Researcher: A phenylalanine sits on a strand at the heart of this site, beside a helix. The target is an HMA domain-containing protein from rosids: MKQKIVIKVQMNCQKCRTKALKVVASANGVNFLGLEGDDKDKVVVIGDGMDAVKLINCLRKKVGHSDIISLGEVEAK

The starting binder is a nanobody, numbered sequentially along its chain: QVQLVESGGALVQPGGSLRLSCAASGFTLSGSVVRWYRQAPGKEREWVAGMFILIGDTSYEDSVKGRFTISRDDARNTVYLQMNSLKPEDTAVYYCNVGHYYDYWGQGTQVTVSS

Backbone model:
């Protein structure tokens, strides 16, 4: 079953945004990667077998302040 | 209806080139991870190449690096696999996989590399 993770990331510049997206893209199990929010400050990740704790820690180390604001399984319709 | 259609598979001589297409309908590829897999007779399906559509980053299995290139055409909602310097060991059915809410797979396209 796929997970959906939404992470608010402090991305004060385009380089920071690109870096955040590349960090997420390097995670295991990612099937979808997008941006949401009025300021495009929420990274949306959908995938299988992702380690959300490892991902958020990597973002905090390499990019900046980051919070998981939603974490859940993708419901079947 | 969501649909993926692979095309472009053919019989080619060693050293030849082919371009495979994966056309998506019923959704846009934006944000998806697109992957090419292949399966030779009697073998397990193996990953060949992948692309994160949002950022354009690509990755390749070691045996195809420098020979295969994945690319996209956003206007046609299509991903391509350019295969150069083809070898007999590249003979397989090639599958497109698109990651999104669900995993979507095409029907496959046959590539045969033979004299």
């Amino acid at each position: 079953m796929k997970q959906k993770i939404v992470i608010k990331v402090q991305m004060n510049c385009q380089k920071c945004r690109t870096k955040a997206l590349k960090v997420v893209a390097s995670a295991n199990g990612v099937n979808f990667l997008g941006l949401e929010g009025d300021d495009k400050d929420k990274v949306v990740v959908i995938g299988d077998g992702m380690d959300a704790v490892k991902l958020i820690n990597c973002l905090r180390k390499k990019v900046g302040h980051s919070d998981i604001i939603s974490l859940g399984e993708v419901e079947a319709k | 209806q969501v649909q993926l259609v692979e095309s472009g598979g053919a019989l080619v001589q060693p050293g030849g080139s082919l371009r495979l297409s994966c056309a998506a309908s019923g959704f846009t590829l934006s944000g998806s991870v697109v992957r090419w897999y292949r399966q030779a007779p009697g073998k397990e399906r193996e990953w060949v190449a992948g692309m994160f559509i949002l950022i354009g980053d690509t990755s390749y299995e070691d045996s195809v690096k420098g020979r295969f290139t994945i690319s996209r055409d956003d206007a046609r909602n299509t991903v391509y696999l350019q295969m150069n310097s083809l070898k007999p060991e590249d003979t397989a059915v090639y599958y497109c996989n698109v990651g999104h809410y669900y995993d979507y797979w095409g029907q496959g396209t046959q590539v045969t590399v033979s004299s």

Modeller: That is the target's F32. The nanobody's CDR1 pairs with its strand, CDR2 meets the helix, and CDR3 reaches neighboring strands and the tail. Every structure and outcome here is a model's prediction, plausible but unmeasured.

Researcher: What does Y102S do in the nanobody's CDR3?

Modeller: Predicted affinity is about unchanged. Serine keeps tyrosine's hydrogen bond to the target's K77 backbone, so the ring seems dispensable here. The starting design remains the running best.

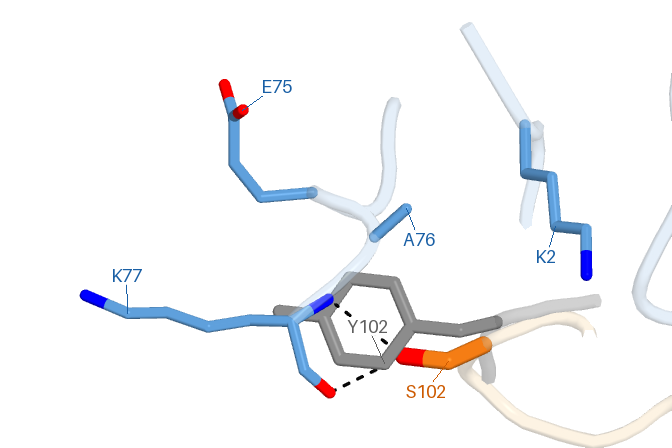
Y102S near target A76 and K77, with the old side chain gray, the new orange and target residues blue. Throughout, dashed lines are the polar contacts of just the one model drawn; some don't hold up in repeat predictions, and the text doesn't count them.

Researcher: And H100G with Y102Q, both in CDR3?

Modeller: The pair outperforms in silico and becomes the running best. Position 100 trades packing on target F32 for a backbone hydrogen bond to K2. Glutamine rests against target A76 and K77, while the binder's Y101 gains contacts with K2 and K4. Neither edit can take sole credit.

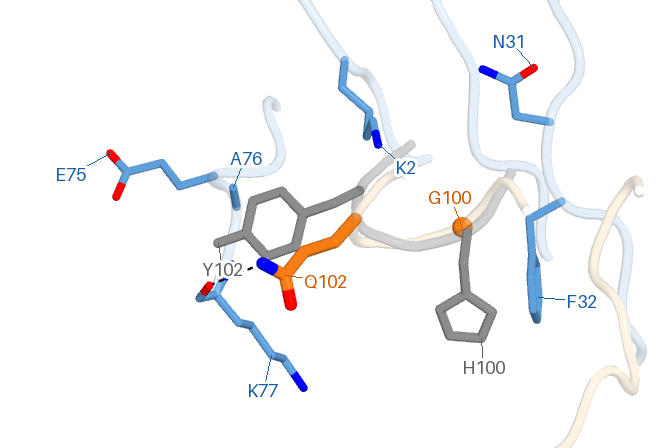
H100G and Y102Q near target K2, F32, A76 and K77.

Researcher: Next come G31R in CDR1 and I55V in CDR2.

Modeller: Predicted affinity decreases sharply. G31 pairs backbones with target L33, and I55 touches L21. The variant has no reliable placement, so contacts cannot tell us why.

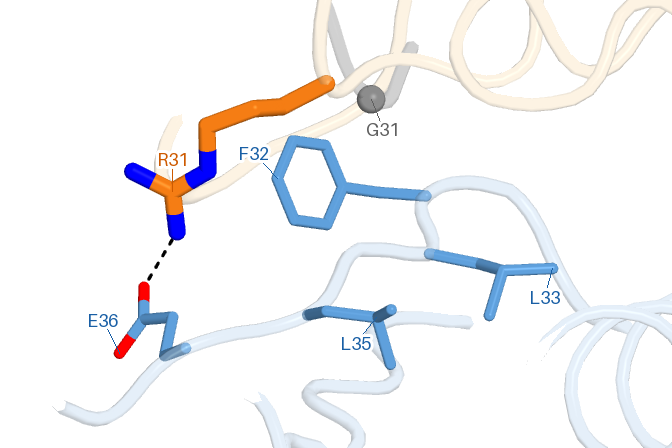
G31R near target F32, L33 and E36.

Researcher: What about G31D, D57P and G100A?

Modeller: They score far below the running best, with no trustworthy pose. Proline cannot keep D57's salt bridge from CDR2 to target K22, but both replaced glycines make backbone hydrogen bonds, so any of the three could matter.

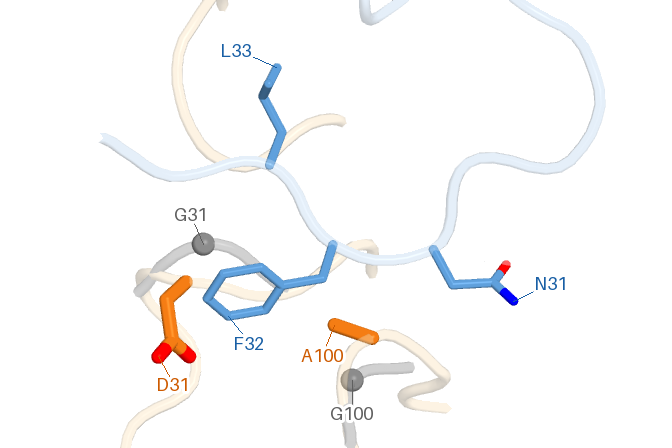
G100A and G31D near target N31, F32 and L33.

Researcher: How do R35W in CDR1 and G99N in CDR3 fare?

Modeller: They are computed to be highly unfavorable, and the placement is uncertain. Tryptophan probably cannot reproduce R35's hydrogen bonds to target N31 and the V30 backbone. Asparagine may also crowd the spot where G99 grazes N31 and F32.

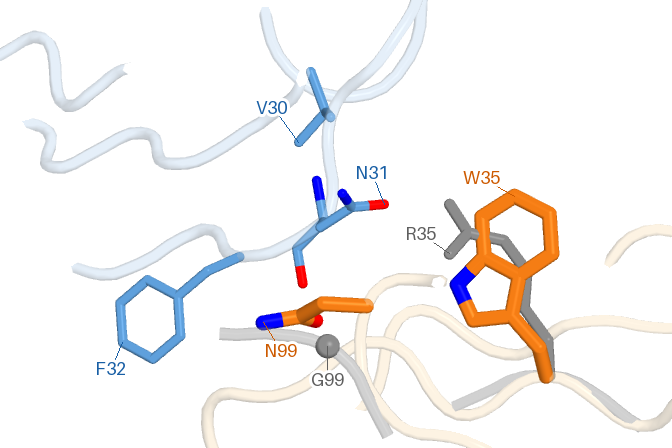
R35W and G99N near target V30, N31 and F32.

Researcher: And S30N with S32M, within CDR1?

Modeller: This is predicted to weaken binding. Position 30 still only brushes target F32, while methionine now leans on it. The binder's Y101 loses its backbone hydrogen bond to K2, so the extra bulk may disturb CDR3.

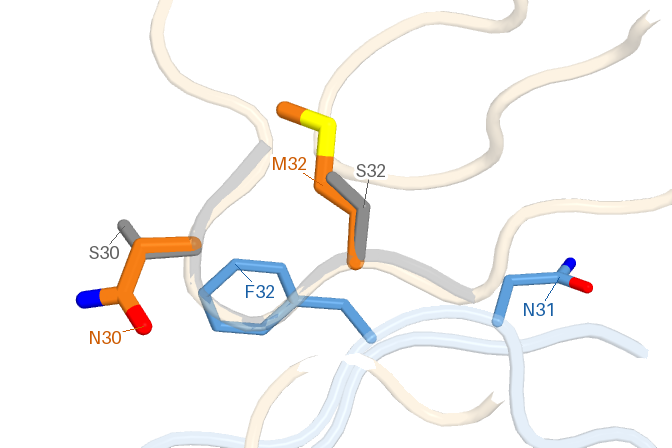
S32M and S30N near target N31 and F32.

Researcher: Suppose G31R comes with F52A and L54I in CDR2.

Modeller: Predicted affinity increases, and all three carry forward. Arginine keeps the backbone pairing with target L33, lies along F32 and G34, and forms a salt bridge with E36. Alanine gives up most of F52's packing on target A25, V30 and L33, while isoleucine keeps L21 and L33. The salt bridge is an appealing explanation, but this round does not isolate it.

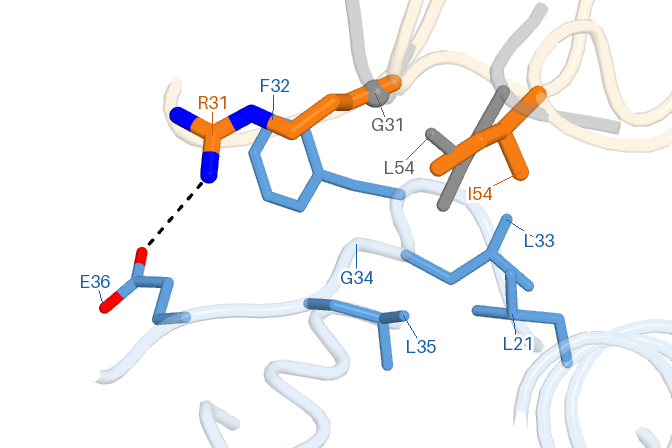
G31R and L54I near target L21, F32, L33 and E36.

Researcher: What follows from G99S, G100K and Y101S?

Modeller: They underperform badly in silico, leaving no dependable pose. Serine removes the ring with which Y101 covers target K4 and I46, and lysine may bring positive charge near target K2. Both are possible causes.

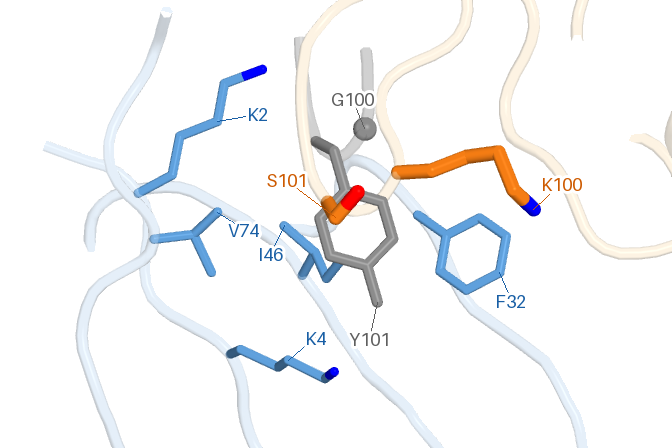
Y101S and G100K near target K2, K4 and I46.

Researcher: And I55V alone?

Modeller: It scores above the running best and replaces it. Valine meets target L21 and K22 just as isoleucine does, so the contacts don't explain the gain. The binder now carries both G31R and I55V, which fare poorly together earlier, suggesting that the changes at 52 and 54 alter their effect.

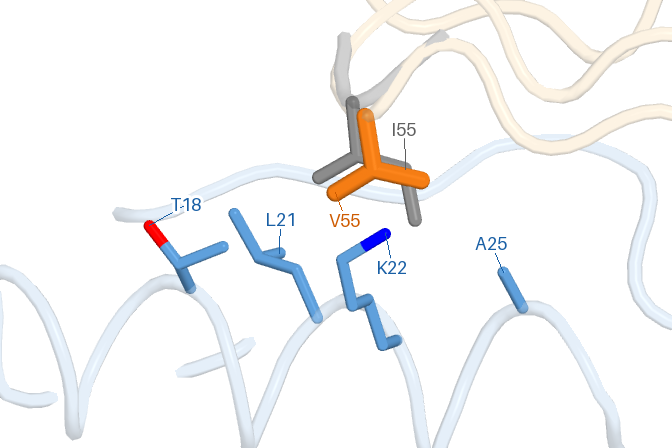
I55V near target T18, L21, K22 and A25.

Researcher: What about I54M next door?

Modeller: Predicted affinity decreases steeply. Methionine keeps target L21 but exchanges L33 for G34. A branched side chain, isoleucine or the original leucine, probably fits between those two target leucines better.

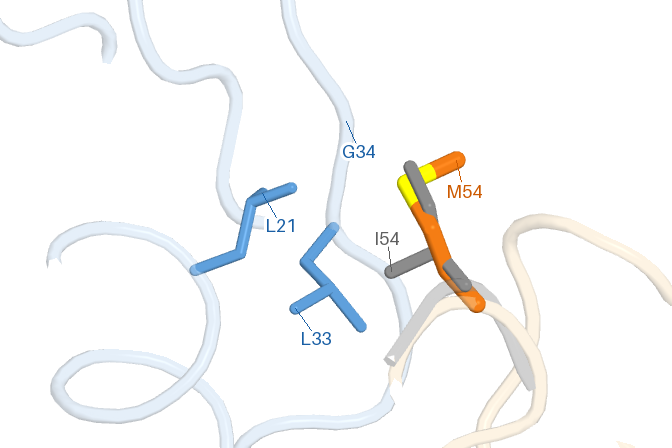
I54M near target L21, L33 and G34.

Researcher: And I54H with D57Y?

Modeller: The pair is computed to be strongly unfavorable, with no convincing placement. It puts a polar ring at the hydrophobic patch of target L21 and L33 and removes the charge facing K22. Either could be costly.

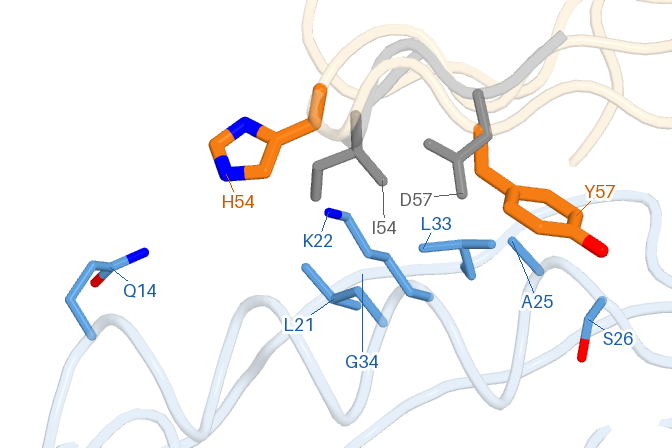
I54H and D57Y near target L21, K22 and L33.

Researcher: In CDR3, what does D103S do?

Modeller: It is predicted to weaken binding. Aspartate forms a salt bridge with target K2, which serine hardly reaches, and the binder's Y101 slips off K4. That attraction apparently outweighs having the target's negative D48 nearby.

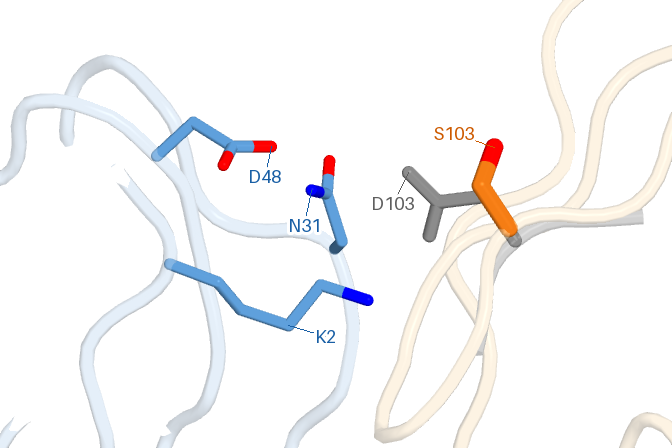
D103S near target K2, N31 and D48.

Researcher: Now take S32V, V55D and Y101R.

Modeller: Together they score far below the running best, and the pose is unreliable. Aspartate puts charge against target L21, while arginine replaces a ring contacting K4, F32 and I46, perhaps repelling that lysine. Valine's share cannot be separated.

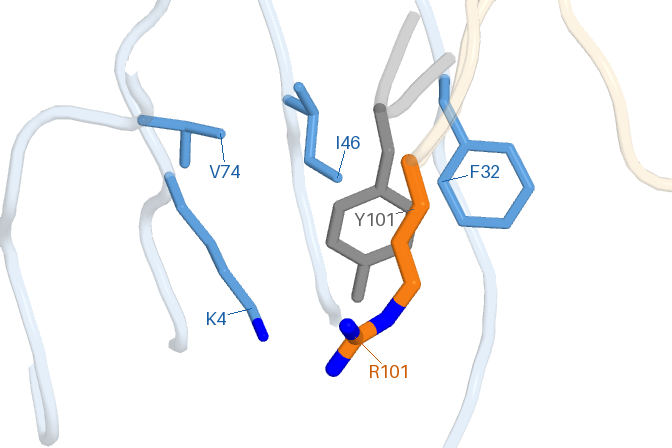
Y101R near target K4, F32, I46 and V74.

Researcher: How about S30K with G100Y?

Modeller: This outperforms in silico, giving a new running best. Tyrosine exchanges glycine's backbone hydrogen bond to target K2 for packing on F32 and I46, and the binder's Y101 shifts from K4 toward V74. Position 30 has no stable contact before or after, so covering that hydrophobic surface is the likelier reason, though unproven.

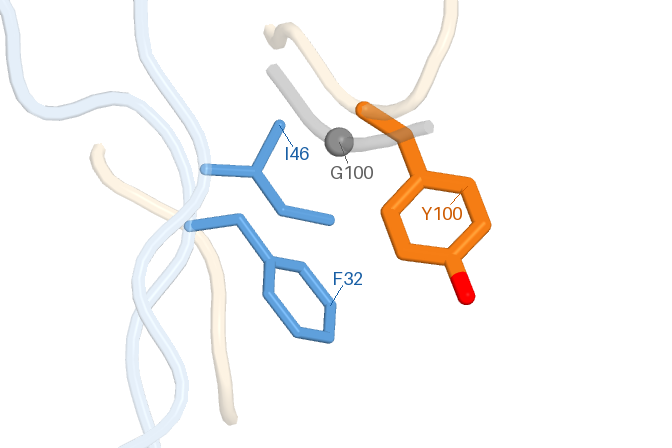
G100Y near target F32 and I46.

Researcher: And R35G, D57N and D103Y?

Modeller: Predicted affinity decreases greatly, with no credible placement. The edits remove R35's hydrogen-bonding side chain and the charges paired with target K22 and K2, possibly too many polar anchors at once.

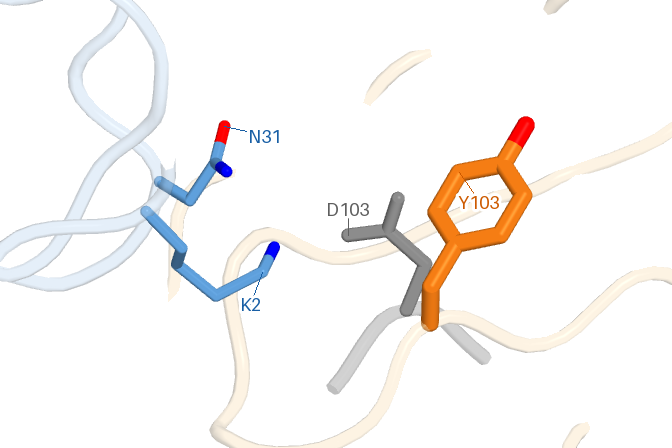
D103Y near target K2 and N31.

Researcher: What if Q102Y restores the original tyrosine?

Modeller: It underperforms in silico. Glutamine rests on target A76, and tyrosine touches both A76 and K77. The added contact brings no predicted benefit, and the reason is unclear.

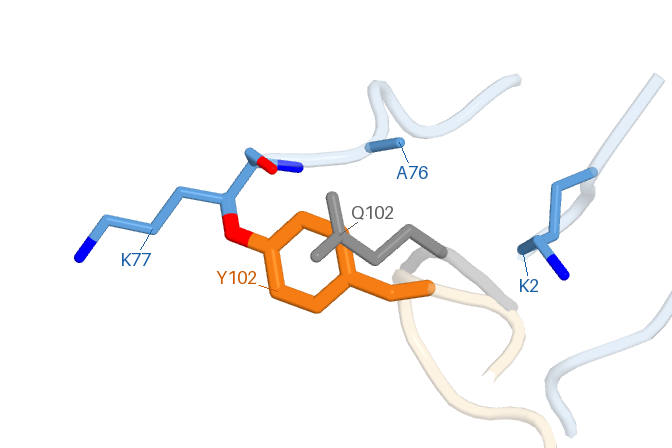
Q102Y near target K2, A76 and K77.

Researcher: And D103S on this background?

Modeller: Here it is predicted to weaken binding severely. Serine again loses the salt bridge to target K2. The penalty may be larger because position 100 no longer hydrogen-bonds to that lysine.

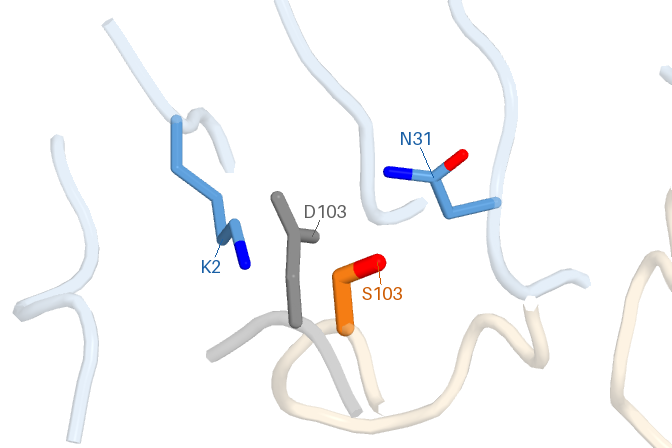
D103S near target K2 and N31.

Researcher: What does V55W do?

Modeller: It is computed to be very unfavorable, and no pose is secure. Valine fits against target L21 and K22, where tryptophan is probably too bulky.

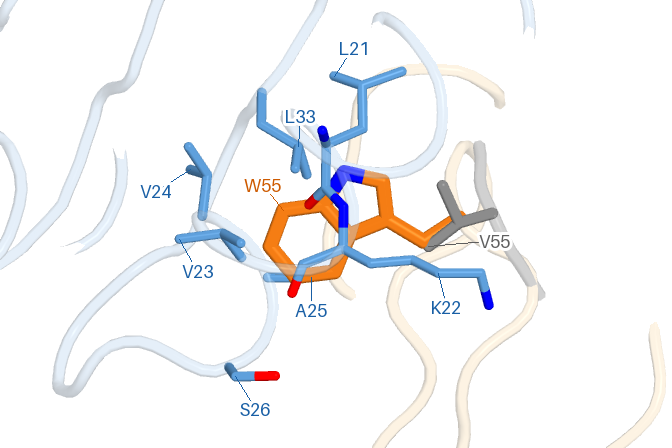
V55W near target L21, K22 and A25.

Researcher: And Y100F with Q102G?

Modeller: They score far below the running best. Phenylalanine keeps target F32 but loses I46, glycine only skims A76 and K2, and the binder's D103 loses its salt bridge. Either the missing hydroxyl or a looser backbone could unsettle CDR3.

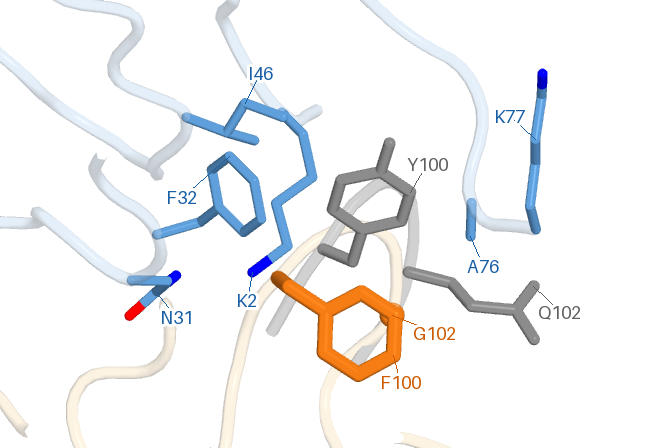
Y100F and Q102G near target K2, F32, I46 and A76.

Researcher: Which design is best overall?

Modeller: The one carrying S30K, G31R, F52A, L54I, I55V, H100Y and Y102Q. It scores far above the start, with a confidently predicted interface: QVQLVESGGALVQPGGSLRLSCAASGFTLKRSVVRWYRQAPGKEREWVAGMAIIVGDTSYEDSVKGRFTISRDDARNTVYLQMNSLKPEDTAVYYCNVGYYQDYWGQGTQVTVSS

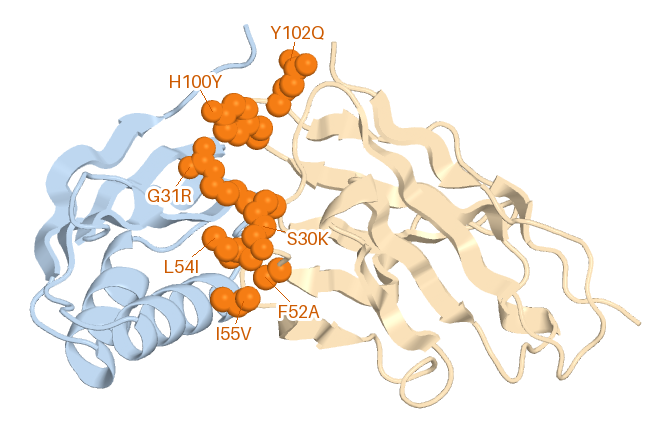
The final complex, with the target pale blue, the binder pale orange and changed side chains as orange spheres.

Researcher: So what does this target want from a binder?

Modeller: The predictions favor a CDR1 that pairs backbones through R31 and V33 with target L33 and N31, with R31 also reaching target E36 and R35 hydrogen-bonding to V30 and N31. In CDR2 they favor compact, branched hydrophobic residues, I54 and V55, against target L21, with D57 facing K22. In CDR3 they favor tyrosines at 100 and 101 over target F32, I46 and V74, glutamine at 102 beside A76, and aspartate at 103 paired with K2.

Single edits argue against methionine at 54, tryptophan at 55, tyrosine in place of Q102 and serine at 103. Replacing R35, D57 or Y101 also looks risky, though that evidence comes only from combined edits.